The starting design is an antibody Fv that sits against an anti-sigma factor antagonist from Actinomycetes, holding it through the light chain.

Target: MSETTERPLRPGGLAIRSGAVGSLVLVRLSGALDLATADDLADVLDTQLRTGRDIVLDCTGLDFMAVVGMSLMLGTHRAARAKGRRLIVVTGGNRAVLRPLSVTRVDVLLHLAASIDDACAELSGLAPGSRG

Starting design: VH: EVQLQQSGPELVQPGASVKISCKTSGYTFTDHMIHWVKQSHGKSLEWIGGINPEDGDTSYKQSFKDKATLTVDKSSSTAYMELNSLTSEDSAVYYCATSNFDYWGQGTLVTVSA VL: DILLTQSPAILSVSPGERVSFSCRASQSVSPVFHWFQQRINGSPRLLIEYVIFSASGIPSRFSGSGSGTDFTLTINSVESEDIADYYCQQTLLTVPTFGSGTKLEIK

This is the structural model for those sequences.
């Protein structure tokens, strides 16, 4: 599918925009990832895992991320690896994502990237952050 | 609302230098890189370089390394591009843009008189 | 540097028609590929980022598609305000590059 899929934004909620482009799927988040919204993201990630593509999860737009969000990322990482694929989590400089990942040490269990562009360069075999 | 306001048009003689300003507002200046783009004679857009306002780190397209110098002034939230040793081939509209190219200045016309 | 080749140089269509803009990259850039609109005397305006994602405030009649080296911007029903030049861009490598542009005219 070349067209983006968007879930409706709920008050205090999570907006998810996703779509496949060639050999990967971009899943882009904004808002809060917590107990109230995690099931919406889980549904999207489960659907994308069935496509057999690498997943780039863009978290740069998150205002907040609870433990359930980190658990979902770890579960998706494991499921992707089981299929010979990768989950790359894009954090940028977003402290709302980086701080909980660092405090829990989940950051060392995931494949993180500073930008979508860096994540895609890595998937193409280019060096991250210093491409070309 | 994010805005990038560039300095006005420049008419200069060959061999001179110009310094174009790009004053930003509506966001935290140090959160995003500033890119500079050349548009020759109503045609191609060509990336010149970018600067990270937080630490002043720059990157340049190789062909512009000896032509352009990018700087910032954090206190005024303003980015600058200086073009040196101007020739008629430098006559163009020059734009500044934010890191994702989602906000652009209005452009600065530089005309190098023959 | 990655060369982006846009064709044709000019598209001439009637209001309400569907139009497609083509851009070909000299090597694979998917999905780090974007589309811009530039109206006369205006600055470039981001339309579509990462091949398929509309930028904020962009009308739903604009859509993007493609992968690898071949990319398409589509307007499903052209309006008079769409008269502009359209540029493709890649940012995969450290030196962003733009296509030469396609001018949209209304008959």
């Amino acid at each position: 599918m070349s067209e983006t899929t968007e879930r409706p934004l709920r008050p205090g909620g999570l907006a998810i925009r996703s779509g496949a482009v060639g050999s990967l799927v971009l899943v882009r988040l904004s808002g809060a990832l917590d107990l109230a919204t995690a099931d919406d993201l889980a549904d999207v990630l489960d659907t994308q895992l069935r496509t057999g593509r690498d997943i780039v999860l863009d978290c740069t737009g998150l205002d907040f991320m609870a433990v359930v969000g980190m658990s979902l990322m770890l579960g998706t990482h494991r499921a992707a690896r089981a299929k010979g694929r990768r989950l790359i989590v894009v954090t940028g400089g977003n402290r709302a994502v980086l701080r909980p990942l660092s405090v829990t040490r989940v950051d060392v269990l995931l494949h993180l990237a500073a930008s979508i562009d860096d994540a895609c360069a890595e998937l193409s075999g280019l060096a991250p952050g210093s491409r070309g | 609302e994010v805005q990038l306001q560039q300095s006005g048009p420049e008419l200069v003689q060959p061999g001179a230098s110009v310094k174009i300003s790009c004053k930003t507002s509506g966001y935290t200046f140090t959160d995003h890189m500033i890119h500079w783009v050349k548009q020759s004679h109503g045609k191609s857009l060509e990336w010149i370089g970018g600067i990270n306002p937080e630490d002043g780190d720059t990157s340049y397209k190789q062909s512009f390394k000896d032509k352009a110098t990018l700087t910032v002034d954090k206190s005024s939230s303003t980015a600058y591009m200086e073009l040196n040793s101007l020739t008629s081939e430098d006559s163009a509209v020059y734009y500044c843009a934010t890191s994702n190219f989602d906000y652009w200045g209005q452009g600065t016309l530089v005309t190098v008189s023959a | 540097d990655i060369l982006l080749t846009q064709s044709p140089a000019i598209l001439s269509v009637s209001p309400g028609e569907r139009v497609s803009f083509s851009c070909r990259a000299s090597q694979s850039v998917s999905p780090v590929f974007h589309w811009f609109q530039q109206r006369i005397n205006g600055s470039p305006r981001l339309l579509i980022e990462y091949v398929i994602f509309s930028a904020s405030g962009i009308p739903s009649r604009f859509s993007g598609s493609g992968s690898g080296t071949d990319f398409t911007l589509t307007i499903n029903s052209v309006e008079s305000e769409d008269i502009a030049d359209y540029y493709c861009q890649q940012t995969l490598l450290t030196v962003p590059t733009f296509g030469s542009g396609t001018k949209l005219e209304i008959k």

Numbering is sequential along each chain; antibody residues are marked heavy or light, and unmarked residues belong to the target. CDR-L2 lies across the target's strands, with light Y50 and light F53 both against L26 and R28, while light E49 forms a salt bridge to R28. On the neighbouring helix, D117 takes hydrogen bonds from light Y50 and light T91, and CDR-L3 extends toward the C-terminal tail. All structures and binding changes here are computed, not measured, with each variant judged by a prediction model's score for its interface.

## Variant 1: heavy 100

Mutating N to R at heavy position 100 is predicted to strengthen binding. In CDR-H3, the asparagine has no stable contact, whereas the arginine lies near R28. Like charges should repel, so the contacts do not explain the gain. This variant becomes the parent, the best design so far and the base for further mutations.

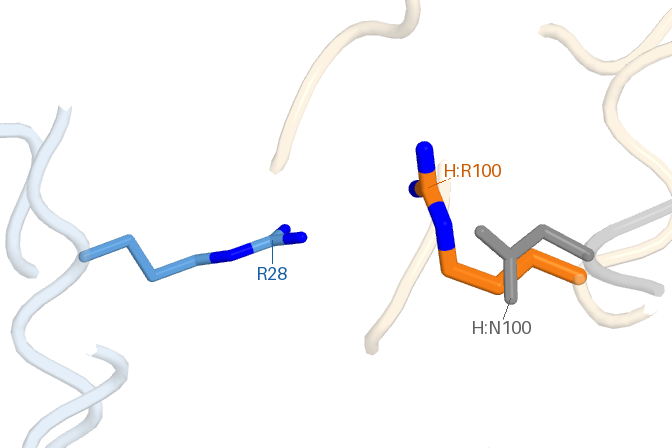
N to R at heavy position 100 near R28, with the old side chain gray, the new one orange and the target residue blue. Throughout, dashed lines are the polar contacts of just the one model drawn; only those that persist from model to model count as bonds in the text.

## Variant 2: light 50

With Y to F at light position 50, the variant comes out far behind the parent in the prediction. The ring still rests on L26, R28 and I116, but both the hydrogen bond and the packing with D117 disappear. Only a hydroxyl has been removed, which suggests that its bond to the carboxylate matters greatly.

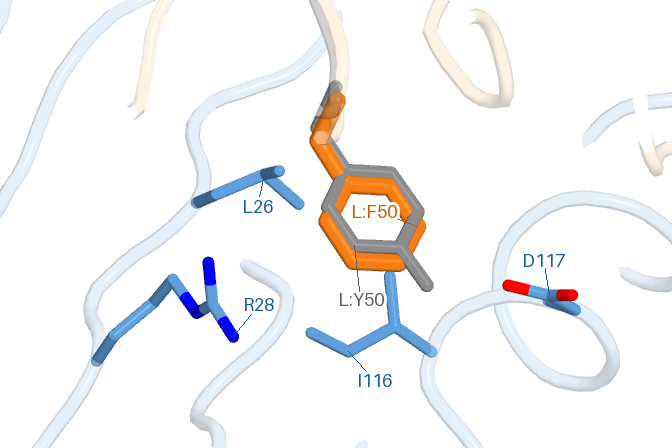
Y to F at light position 50, among L26, R28, I116 and D117.

## Variant 3: heavy 100 and light 50

Combining R to M at heavy position 100 with Y to D at light position 50 greatly reduces predicted binding. The model cannot place this variant reliably, so its contacts are unknown. Replacing an aromatic ring with a negative charge near D117 is plausibly harmful, but the two mutations cannot be separated.

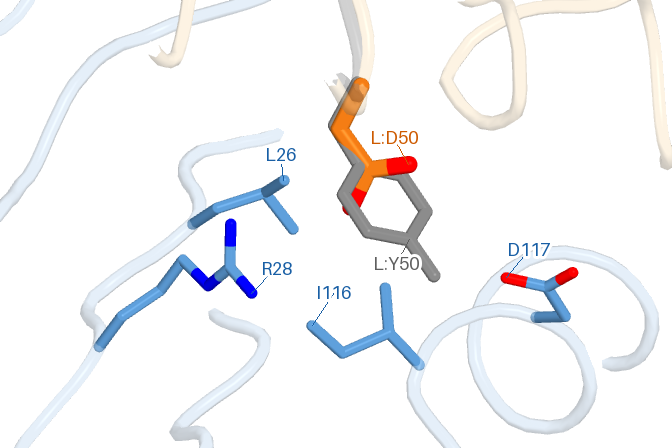
Y to D at light position 50, overlaid on the parent's pose with L26, R28, I116 and D117.

## Variant 4: light 52

I to S at light position 52 is inferior by the score. The isoleucine in CDR-L2 lies against S2, T4, G19 and V21, while serine offers just a hydrogen bond to T4. Light F53 picks up G19, but these gains apparently do not repay the lost nonpolar packing.

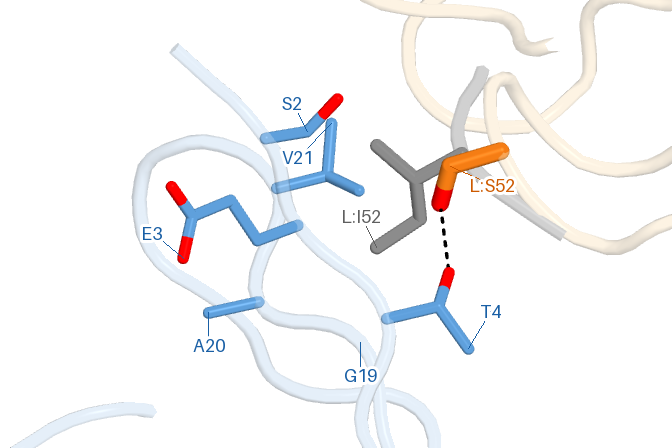
I to S at light position 52, beside S2, T4, G19 and V21.

## Variant 5: light 50

Changing Y to L at light position 50 is predicted to weaken binding sharply. Like phenylalanine, leucine keeps L26, R28 and I116 but loses D117. Hydrophobic bulk alone seems insufficient where the strands meet this acidic helix residue.

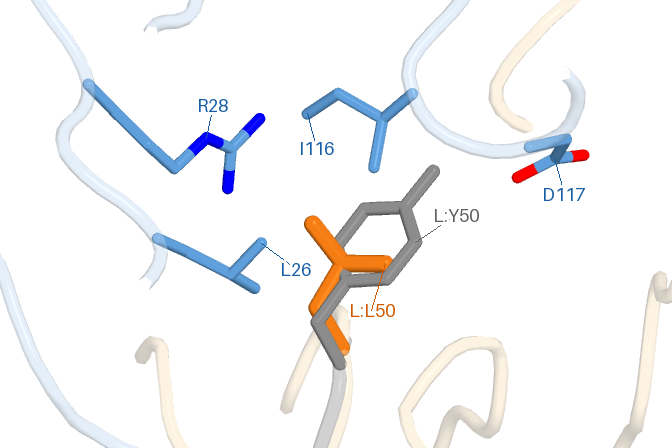
Y to L at light position 50, among L26, R28, I116 and D117.

## Variant 6: heavy 52 and light 30

After N to D at heavy position 52 and S to G at light position 30, predicted binding is essentially unchanged. The heavy position, in CDR-H2, has no persistent contact either way, and the CDR-L1 serine gives up only a glancing touch on V21 and G22. Light Y50 also loses its packing against D117. Neither mutation is kept.

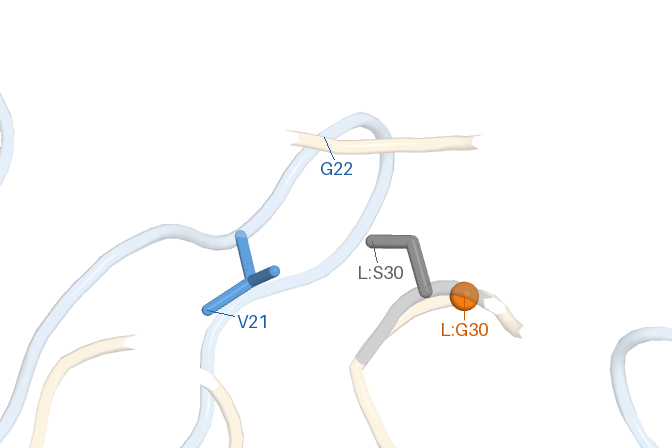
S to G at light position 30, near V21 and G22.

## Variant 7: light 30 and 53

The pairing of S to R at light position 30 and F to Y at light position 53 is far inferior by the score. In the parent, the serine only grazes V21 and G22, while the phenylalanine nestles among T4, R17, S18, L26 and R28. An added hydroxyl might crowd that site, but no dependable pose emerges, and the arginine could equally be responsible.

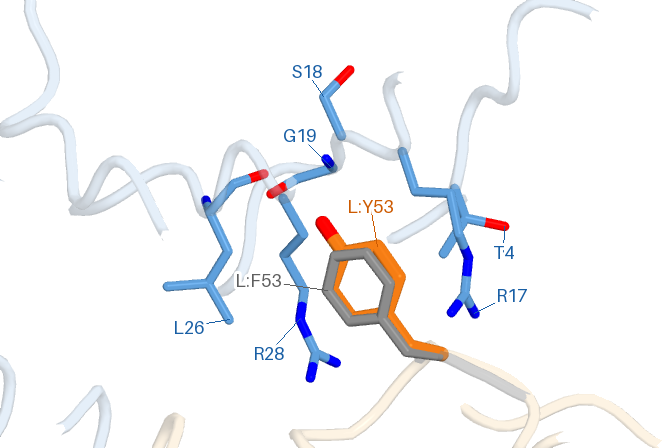
F to Y at light position 53, overlaid on the parent's pose with T4, R17, S18, L26 and R28.

## Variant 8: light 49

E to L at light position 49 leaves predicted binding much reduced. This framework glutamate pairs with R28, which leucine merely brushes. The likely cost is the loss of a countercharge for an arginine lying against the antibody's aromatic rings.

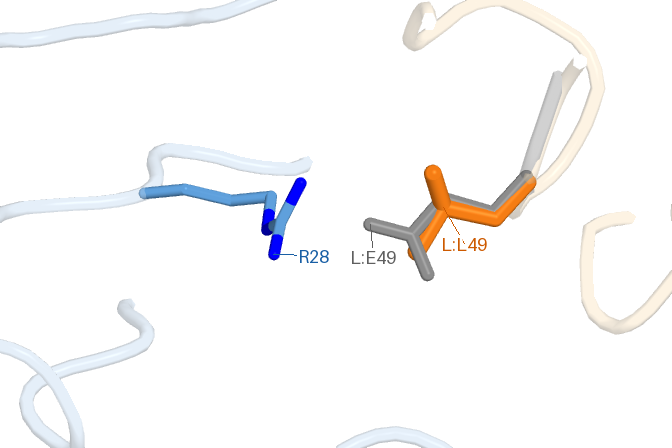
E to L at light position 49, opposite R28.

## Variant 9: light 33 and 93

Together, F to L at light position 33 and L to G at light position 93 come out ahead in the prediction. The first site, in CDR-L1, makes no lasting contact before or after. The second, in CDR-L3, goes from skimming L126 and R131 to skimming only R131. Meanwhile light L92 gains C120, and light I52 and light F53 lose T4. Smaller residues may let the loops settle differently, though neither mutation can be credited alone. Both pass into the new parent.

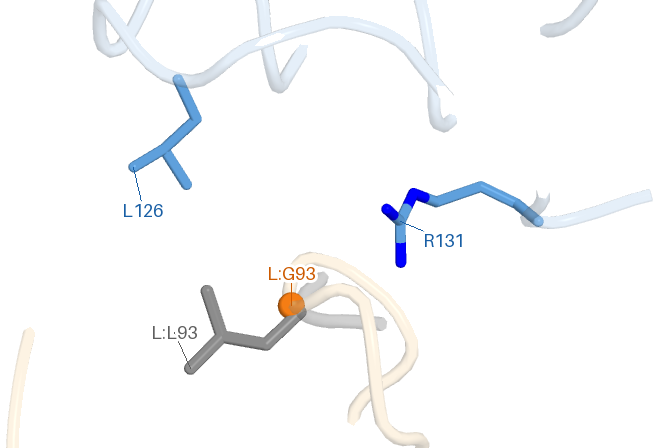
L to G at light position 93, near L126 and R131.

## Variant 10: heavy 33

M to D at heavy position 33 scores about level with the parent. The CDR-H1 methionine leans on the terminal G132, whereas aspartate finds no regular partner, and light F53 regains T4. The contact with the tip of the tail appears dispensable. The parent stays as it is.

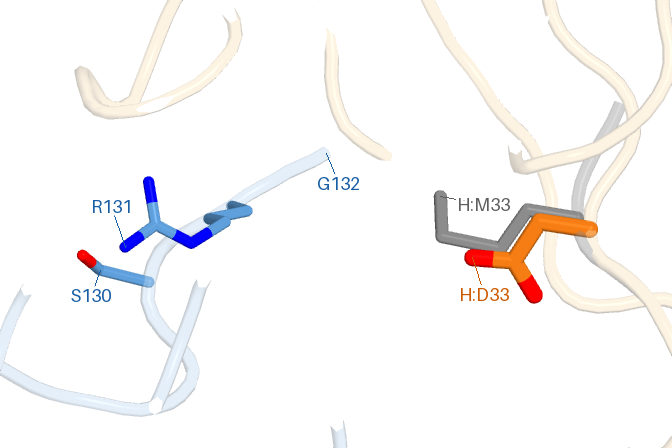
M to D at heavy position 33, by S130, R131 and G132.

## Variant 11: heavy 100 and light 54

With R to E at heavy position 100 and S to Q at light position 54, predicted binding is greatly reduced. Unlike the arginine, the glutamate does not settle near R28, despite its complementary charge. The glutamine keeps the serine's backbone hydrogen bond to R17. These contacts neither explain the drop nor assign it to one mutation.

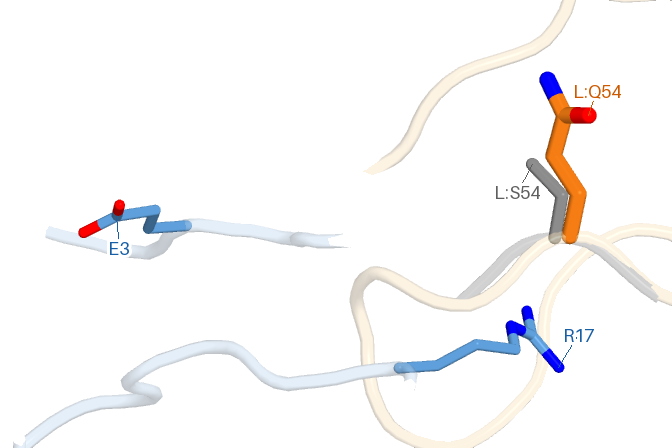
S to Q at light position 54, with E3 and R17.

## Variant 12: light 92

Mutating L to F at light position 92 is predicted to weaken binding. The leucine fits against C120 and A121 on the helix and L126 beyond it, with a backbone hydrogen bond to R131. Phenylalanine retains only L126; elsewhere, light T94 gains S130 and light P31 loses L26. The larger, flat ring probably fits the helix surface less well.

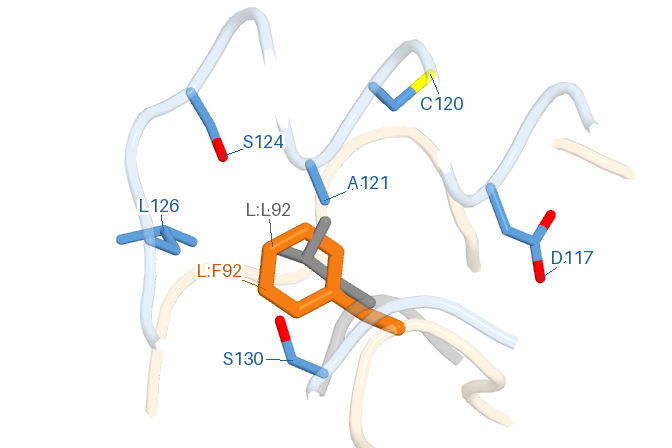
L to F at light position 92, beside C120, A121 and L126.

## Variant 13: heavy 100

R to G at heavy position 100 falls behind in the prediction. Glycine has no consistent contact where arginine approaches R28, although light F53 recovers T4. Arginine thus outscores both asparagine and glycine in single mutations, for reasons the contacts leave unclear.

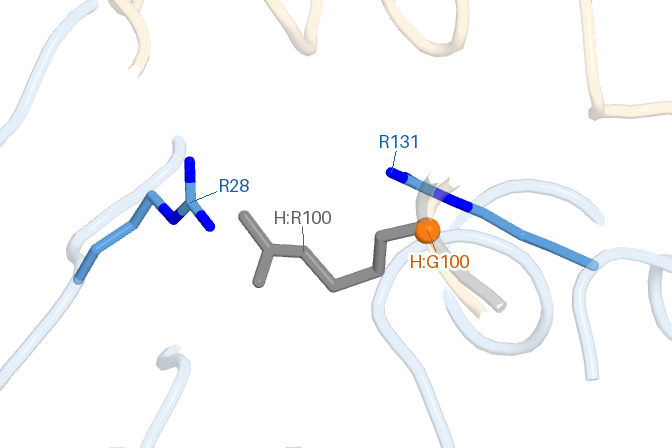
R to G at heavy position 100, with R28 and R131.

## Variant 14: light 31

On changing P to A at light position 31, predicted binding is improved. The proline touches V21, L24, L26 and C120, the alanine only V21, and light F53 returns to T4. Reduced packing is no obvious advantage, but removing the proline ring may let CDR-L1 relax. This variant becomes the parent.

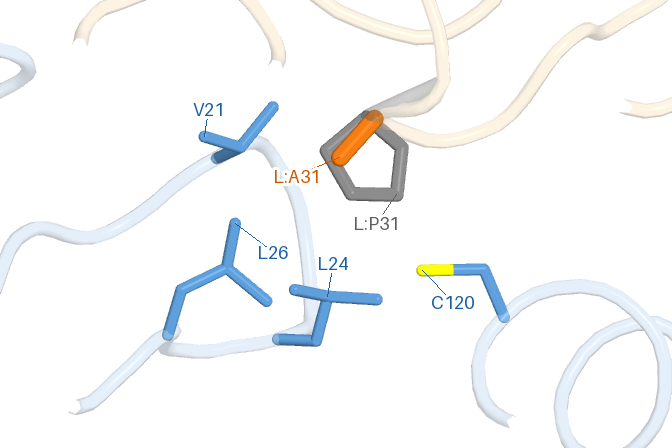
P to A at light position 31, near V21, L24, L26 and C120.

## Variant 15: light 49

E to Y at light position 49 is inferior to the parent by the score. Tyrosine lies against R28 and hydrogen bonds to both R17 and R28, but the salt bridge is gone and light Y50 loses its packing against D117. Taken with the leucine result, this suggests that the negative charge is what counts.

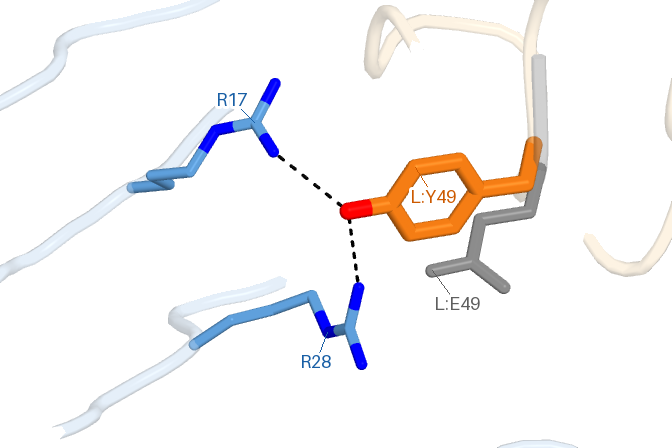
E to Y at light position 49, with R17 and R28.

## Variant 16: light 50

Y to L at light position 50, now on the current parent, reduces predicted binding. Leucine holds L26 and I116 but lacks the tyrosine's contacts with R28 and D117. Once more, the ring and hydroxyl seem to be needed together.

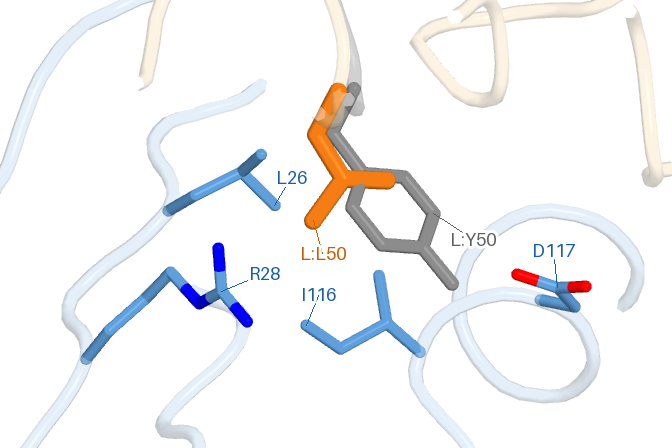
Y to L at light position 50, beside L26, R28, I116 and D117.

## The final design

The best design is variant 14, far superior to the start by the score and with a confidently predicted interface. It carries N to R at heavy position 100 and, in the light chain, P to A at position 31, F to L at position 33 and L to G at position 93.

Final design: VH: EVQLQQSGPELVQPGASVKISCKTSGYTFTDHMIHWVKQSHGKSLEWIGGINPEDGDTSYKQSFKDKATLTVDKSSSTAYMELNSLTSEDSAVYYCATSRFDYWGQGTLVTVSA VL: DILLTQSPAILSVSPGERVSFSCRASQSVSAVLHWFQQRINGSPRLLIEYVIFSASGIPSRFSGSGSGTDFTLTINSVESEDIADYYCQQTLGTVPTFGSGTKLEIK

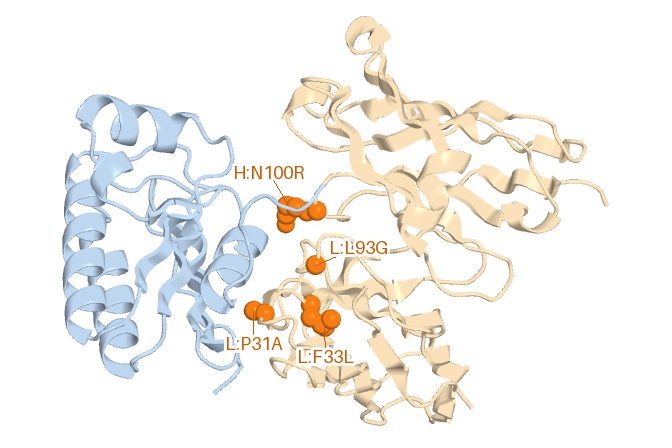
The whole final complex, with the target pale blue, the antibody pale orange and side chains that differ from the start as orange spheres.

## What the target wants

The predictions favor a light chain that spans the strands around R28 and the helix around D117. At the center, they favor glutamate at light 49 to pair with R28, and tyrosine at light 50 to cover L26 and I116 while bonding to D117. Branched aliphatic residues suit light 52 and light 92. Phenylalanine at light 53 is well packed, though never tested alone.

The model also prefers arginine at heavy 100, alanine at light 31, and leucine at light 33 together with glycine at light 93, although direct contacts explain little of this. It disfavors neutralizing light 49, removing the hydroxyl or ring at light 50, making light 52 small and polar, or putting phenylalanine at light 92.